Engineer: The target is a HIRAN domain-containing protein from Streptomyces, with this sequence: MGKARNPNGSAAWTSSTVQKTILSGRGTFTTPLRGVRHTYSDGYLADLPAGTVLDLVRDYDNPTDPNAIRVEHNGLPLGWIAKGTARPLALALDDRPAPLVTAVLHTDTRSLADTSGTDQLAGHDQVDLTVTISPRT

The starting minibinder is: SRRERRLARLRRRGLPTVAENAELREELRRFFRQFAAVEAAGDEDAEEKFRALRREIDDWLVRVARQ

Modelled complex:
Amino acid sequence: MGKARNPNGSAAWTSSTVQKTILSGRGTFTTPLRGVRHTYSDGYLADLPAGTVLDLVRDYDNPTDPNAIRVEHNGLPLGWIAKGTARPLALALDDRPAPLVTAVLHTDTRSLADTSGTDQLAGHDQVDLTVTISPRT
Amino acid sequence: SRRERRLARLRRRGLPTVAENAELREELRRFFRQFAAVEAAGDEDAEEKFRALRREIDDWLVRVARQ
């Protein structure tokens, strides 16, 4: 199955490799954090080093997406998993027994903030997460 | 500007207080769901709605930081 690029909605796409990783329940992939430019979280993210452990939390009460996955740190929302990635990942997180899913901040946002002269990331900066899925034993 | 940086630091100081308090964390999650709703609606005034929500959250965080 080949992958296609969506020129106007990249946030809605996930690569076939990412989808295969999620469906197999084993592996690692990188995916963007969504919602950063619209929220307070870009300022908070500017203080987090790459490698910071993040929480992926199913947001069953999200009125706009039944597969929503919120990304949190210390209980604080930072944004969401991109919709195309969230769809298969939510199925995995809802599985019983659920796989072990961990996420870490991939982007060293402190470097980006230092160059901006403000406490906020530039609107075009991309913040990525590394997600690792492992089978439960 | 200096004033904008000072306000941003004050807002960030409110976040540890929010993190330590389950009711405040839930309030912040409610704000985030409002962002998701504005994005999903996709109205022509979405950017104005985002800015208004961001201002509301920022003002709330300042109040939390000053407690």

Analyst: Every structure and every change in binding discussed here is a computed prediction, not a measurement.

Engineer: What does L15→E + F35→Y do to the binder?

Analyst: Computed binding goes down sharply. Binder L15 rests against target Y40, Y44 and L76, and binder F35 against target H38 and T39. The candidate has no reliable pose. Burying a charge in the hydrophobic patch is a plausible cause, though the tyrosine may contribute.

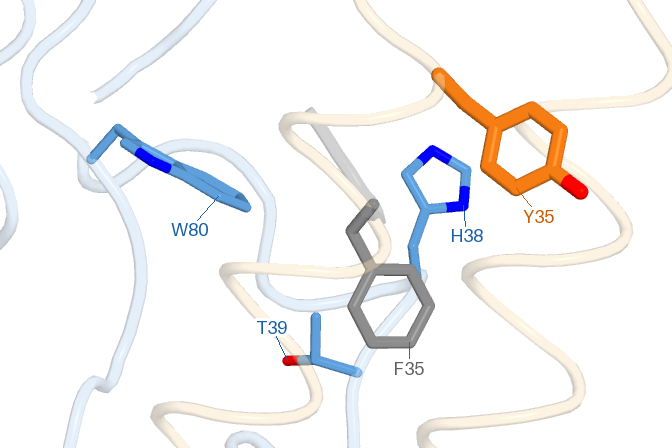
Binder F35→Y is shown with the old side chain in gray, the new one in orange, and target H38, T39 and W80 in blue. The close-ups each come from a single predicted structure, whose polar contacts are dashed; the text goes by what most predictions agree on, which may be fewer bonds.

Engineer: What about A8→K + R29→Y?

Analyst: There is a large drop in computed binding, and the binder's placement becomes uncertain. Binder A8 has no consistent partner, but R29, on helix 2, forms a salt bridge with target E72 and a hydrogen bond to the target's G75 backbone. Tyrosine cannot keep that charge pair, which may explain the loss.

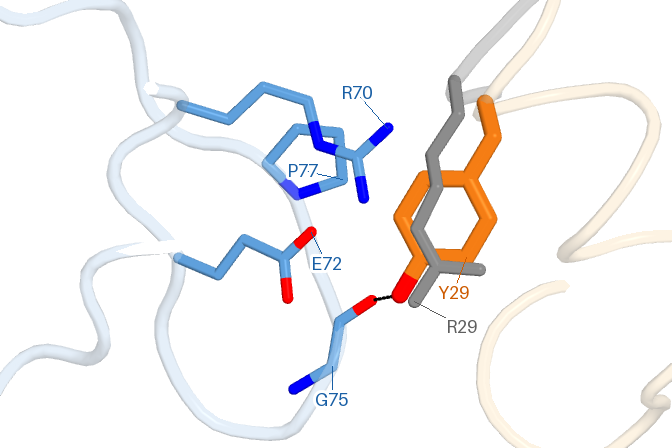
Binder R29→Y is shown with target R70, E72, G75 and P77.

Engineer: And E39→D alone?

Analyst: Computed binding goes up, so this becomes the baseline. Binder E39, on helix 2, makes no lasting contact, whereas D39 forms a salt bridge with target R34 and both touches and hydrogen-bonds to target W80. The shorter side chain apparently positions the same charge better. Elsewhere, binder E47 pairs with target R37 and binder R54 engages target T39, while binder A40 leaves target T64.

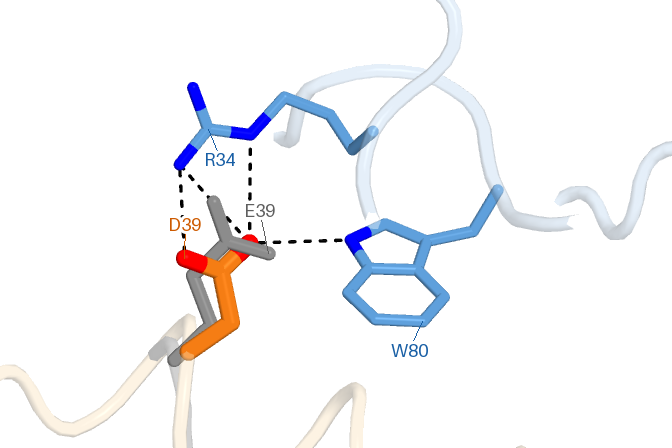
Binder E39→D appears beside target R34 and W80.

Engineer: How does L15→M + F50→L compare with that baseline?

Analyst: Computed binding falls far below it. In the baseline, binder L15 meets target Y40 and Y44, and binder F50, on helix 3, meets target H38. Both replacements are hydrophobic, so shape may matter, but without a dependable pose neither can be singled out.

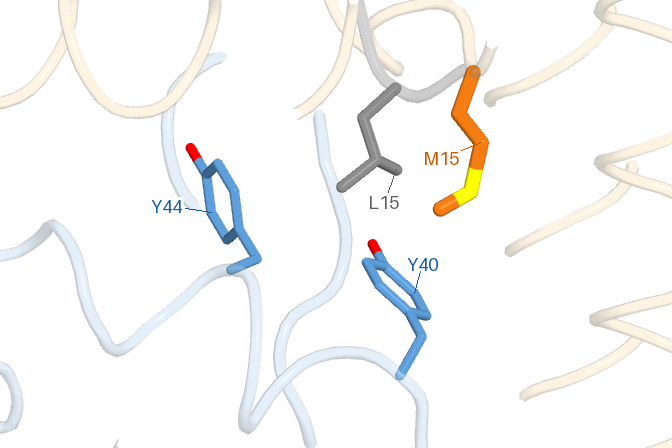
Binder L15→M is drawn with target Y40 and Y44.

Engineer: What happens with L28→F + F35→K?

Analyst: Computed binding goes down steeply, and no trustworthy arrangement emerges. Binder L28 fits against target Y40 and P77, while binder F35 lies on target H38, T39 and W80. Phenylalanine could crowd the first site, and lysine would put a flexible, charged chain on the largely aromatic second.

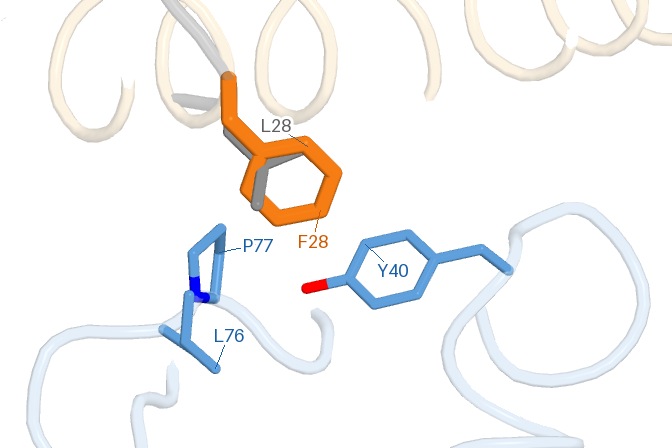
Binder L28→F is shown with target Y40, L76 and P77.

Engineer: What does E23→R do?

Analyst: It sends computed binding far down and leaves the pose unresolved. Binder E23 has no regular contact with the target, so the contacts do not explain this charge reversal's effect.

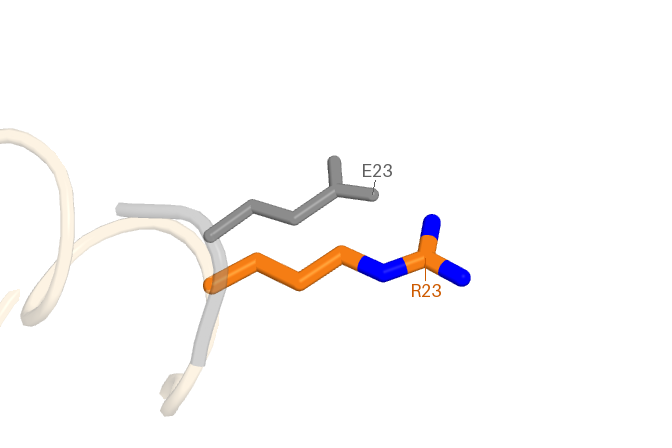
Binder E23→R is shown with no target residue near enough to draw.

Engineer: How about R12→L + I57→Q?

Analyst: Computed binding rises, and both mutations join the baseline. Binder R12 only grazes target G43 and D47, while L12 settles against target Y40 and G43. On helix 3, binder Q57 keeps isoleucine's contact with target Y40, adds target T39 and hydrogen-bonds to the Y40 backbone. Binder R54 also gains target H38. Either leucine's packing or the amide's hydrogen bond could account for the gain.

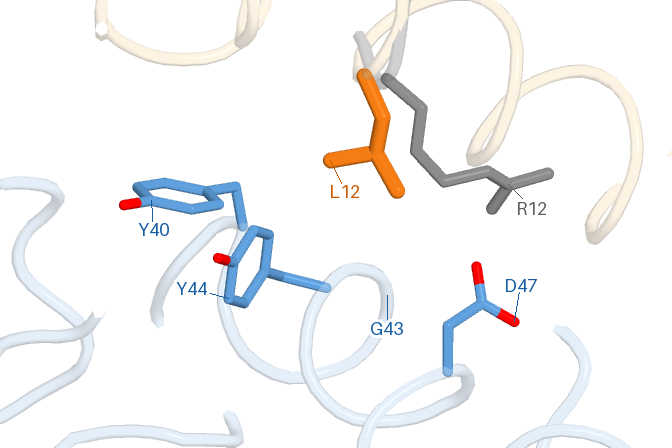
Binder R12→L appears with target Y40, G43, Y44 and D47.

Engineer: And R5→K + D39→T?

Analyst: Computed binding goes down, so the baseline stays. Binder R5 has no stable partner, and K5 merely brushes target T118 and D119. Threonine at binder position 39 gives up aspartate's interactions with target R34 and W80. That seems the likelier cost, though other contacts shift too.

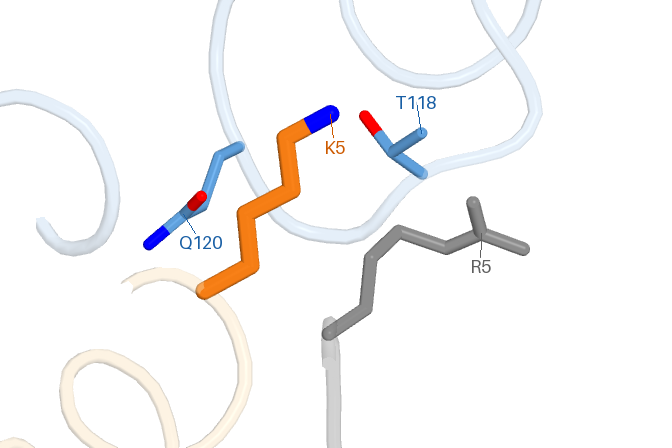
Binder R5→K is drawn with target T118 and Q120.

Engineer: What comes of V18→F + F50→S?

Analyst: A large fall in computed binding, with no convincing placement of the binder. Binder V18 touches target L76, and binder F50 touches target H38. Extra bulk at the first site or lost hydrophobic surface at the second could be responsible.

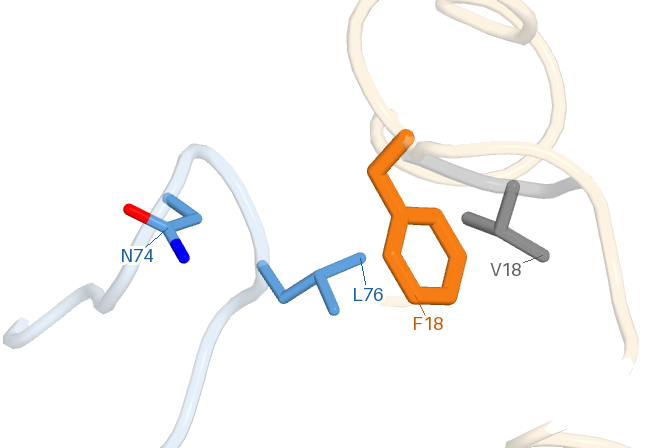
Binder V18→F is shown near target N74 and L76.

Engineer: How does F32→H + F50→I fare?

Analyst: Computed binding drops sharply. Binder F32 spans target T39, Y40, P77, L78, G79 and W80, but histidine keeps only T39, P77 and W80. Binder I50 still reaches target H38, while binder D39 loses its salt bridge to target R34. The smaller, more polar ring probably fills this central site poorly, although its effect is not isolated.

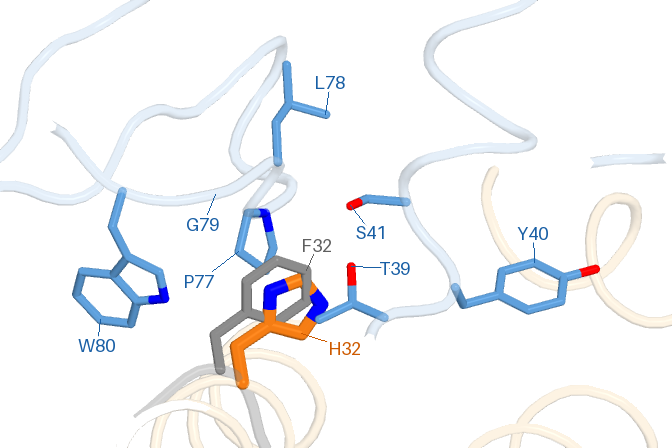
Binder F32→H appears among target residues including T39, Y40, P77 and W80.

Engineer: What about D39→N + R54→M?

Analyst: Computed binding goes far down, and the model cannot settle on a pose. The mutations remove the charges behind the salt bridges from binder D39 to target R34 and from binder R54 to target D42. Methionine also cannot replace arginine's hydrogen bond to the target's T39 backbone. Either change could be costly.

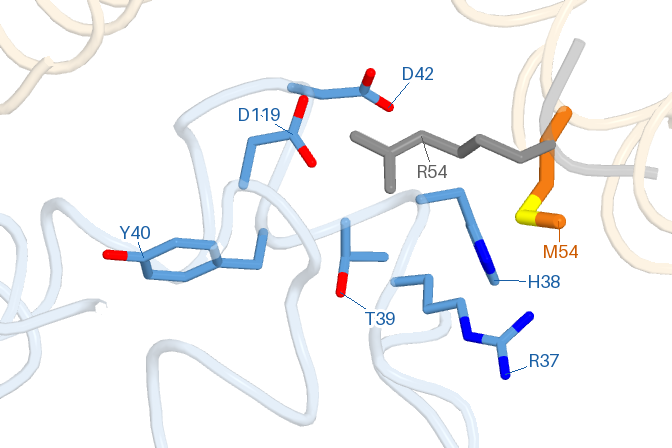
Binder R54→M is drawn with target residues including H38, T39 and D42.

Engineer: And E4→M + V18→F?

Analyst: This candidate takes computed binding down steeply. Binder position 4 has no persistent contact before or after. Binder F18 touches target L76 as valine does, but binder A19 loses L76 and binder L12 loses target G43. The ring may be nudging helix 1 away.

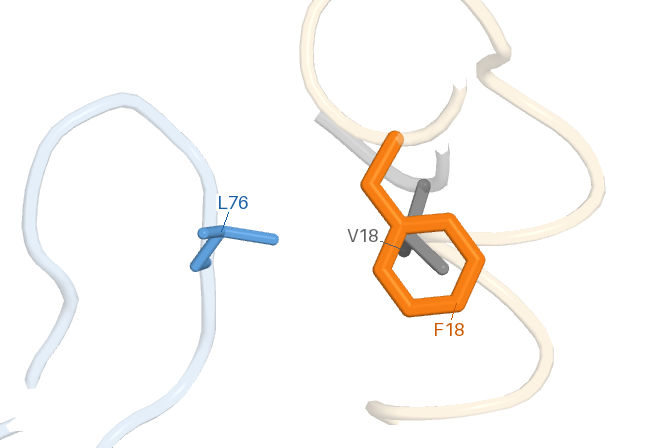
Binder V18→F is shown beside target L76.

Engineer: What is the result of S1→E + L15→F?

Analyst: Computed binding is much lower. Neither residue at binder position 1 engages the target, and binder F15 retains leucine's partners, target Y40, Y44 and L76. However, binder L12 loses target G43, and binder R54 loses target H38. A larger ring may shift the fit, but these modest changes explain the drop only partly.

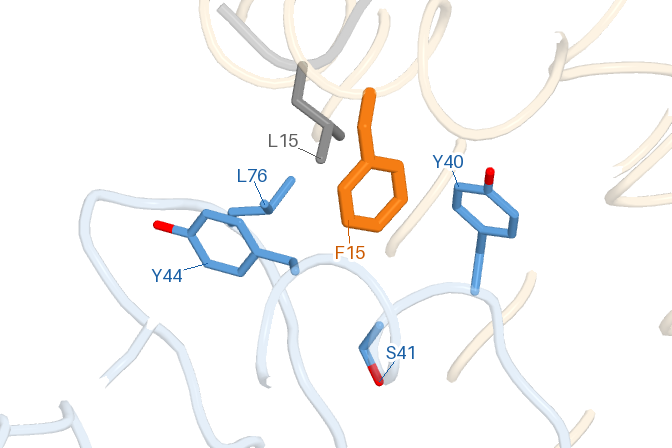
Binder L15→F appears with target Y40, S41, Y44 and L76.

Engineer: How about V18→W + D39→K?

Analyst: Computed binding plunges, leaving no credible pose. Tryptophan adds considerable bulk where binder V18 meets target L76. Lysine puts a positive charge where binder D39 pairs with target R34. Crowding and repulsion are both plausible.

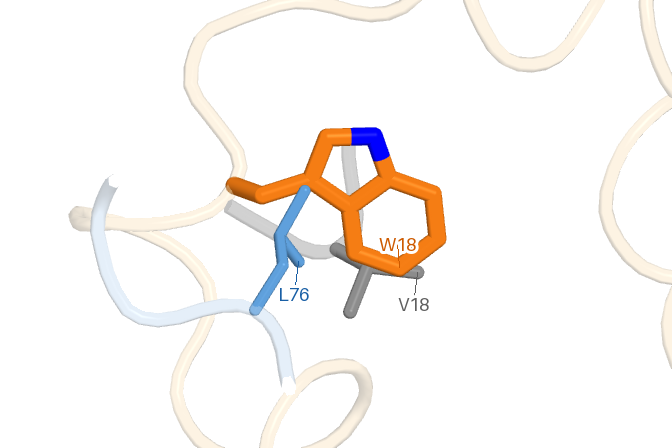
Binder V18→W is drawn next to target L76.

Engineer: What does R25→N + F50→S do?

Analyst: Computed binding goes down by a wide margin. Binder R25 leans on target G75, whereas N25 hydrogen-bonds to its backbone, and binder R29 loses its own bond there. Binder S50 still touches target H38, with far less surface than phenylalanine offers. The exchanged hydrogen bond may add little while the packing thins.

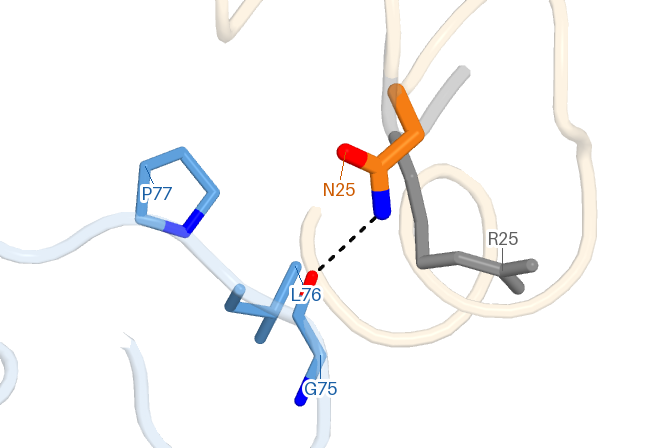
Binder R25→N is shown with target G75, L76 and P77.

Engineer: And V18→I + F50→M?

Analyst: Computed binding goes up, making this candidate the baseline. Binder I18 keeps the contact with target L76, binder M50 keeps target H38, and binder A37 now reaches target T64. Isoleucine adds a little hydrophobic surface without a ring's bulk, and methionine is long and flexible enough that it may mold to the histidine. Which mutation matters more is unresolved.

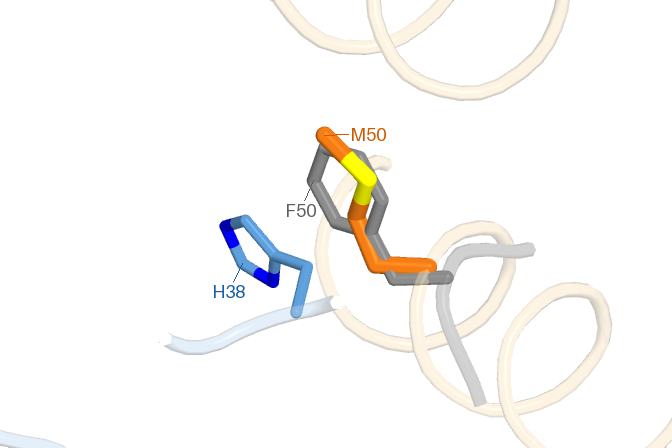
Binder F50→M appears beside target H38.

Engineer: What happens with A36→Q?

Analyst: Computed binding is essentially level, so the baseline keeps alanine. Binder Q36 retains the contact with target W80 and adds a hydrogen bond to target N62. That may be offset elsewhere: binder D39 loses its hydrogen bond to W80, binder A37 leaves target T64, and binder Q57 leaves target T39.

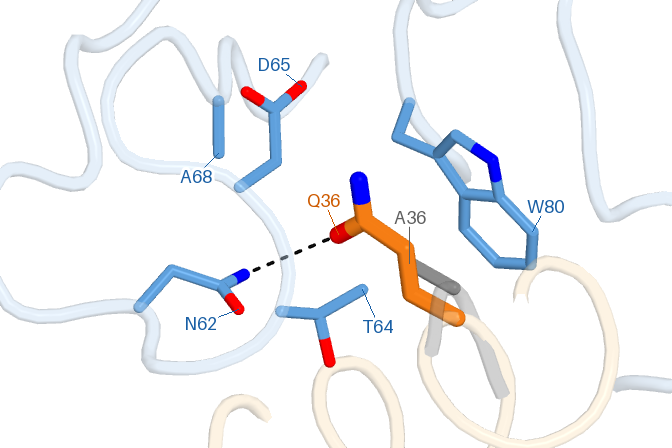
Binder A36→Q is drawn with target residues including N62, T64 and W80.

Engineer: How does A36→G + D39→N fare?

Analyst: Computed binding falls sharply. Binder A36 sits on target W80, whereas glycine only skims target T64 and may loosen the helix. Binder N39 holds neither of aspartate's partners, target R34 and W80, and binder F35 loses W80 as well. Weaker packing and the missing charge could both contribute.

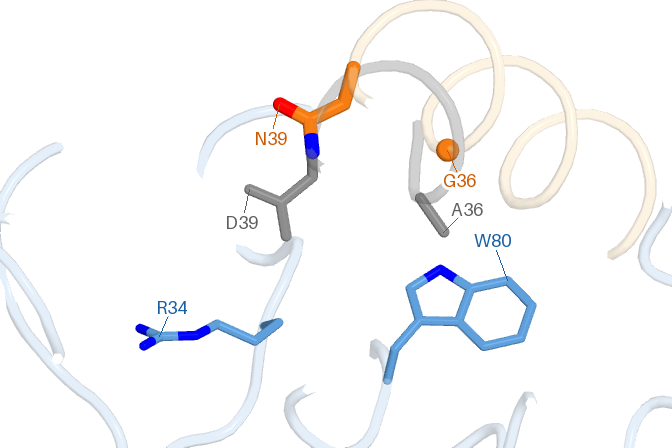
Binder A36→G + D39→N is shown with target R34 and W80.

Engineer: Which design comes out best overall?

Analyst: The one carrying R12→L + V18→I + E39→D + F50→M + I57→Q. Its computed binding is far above the starting design's, and its interface is predicted with confidence. Its sequence is: SRRERRLARLRLRGLPTIAENAELREELRRFFRQFAAVDAAGDEDAEEKMRALRREQDDWLVRVARQ

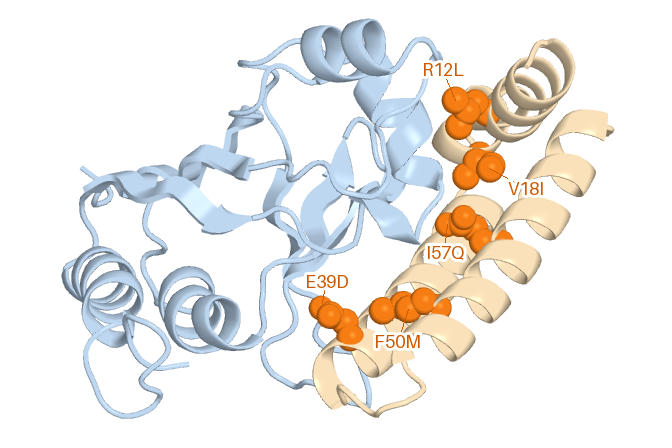
The whole final complex shows the target in pale blue and the binder in pale orange, with side chains that differ from the start as orange spheres.

Engineer: So what does this target want from a binder?

Analyst: The predictions favor a closely fitted hydrophobic center. Binder F32 lies across target T39, Y40 and P77 through W80, supported by binder L28, F35 and A36. On helix 1, medium aliphatic side chains, binder L15 and I18, suit the patch formed by target Y40, Y44 and L76. Against target H38, binder position 50 does well with methionine or phenylalanine.

Around that center, they favor polar groups with the proper charge and reach. The clearest case is aspartate at binder position 39, facing target R34 and W80, since that mutation raises computed binding by itself. The best design also pairs binder R29 with target E72, binder R54 with target D42, and binder Q57 with the target's Y40 backbone.

The predictions argue against aromatic bulk at binder positions 15 and 18, new charges in the hydrophobic center, histidine at 32, serine at 50, and loss of the salt bridges. Most of those warnings come from paired mutations, so individual blame is tentative. They also favor keeping binder E23, where arginine greatly lowers computed binding even though the glutamate has no steady partner on the target.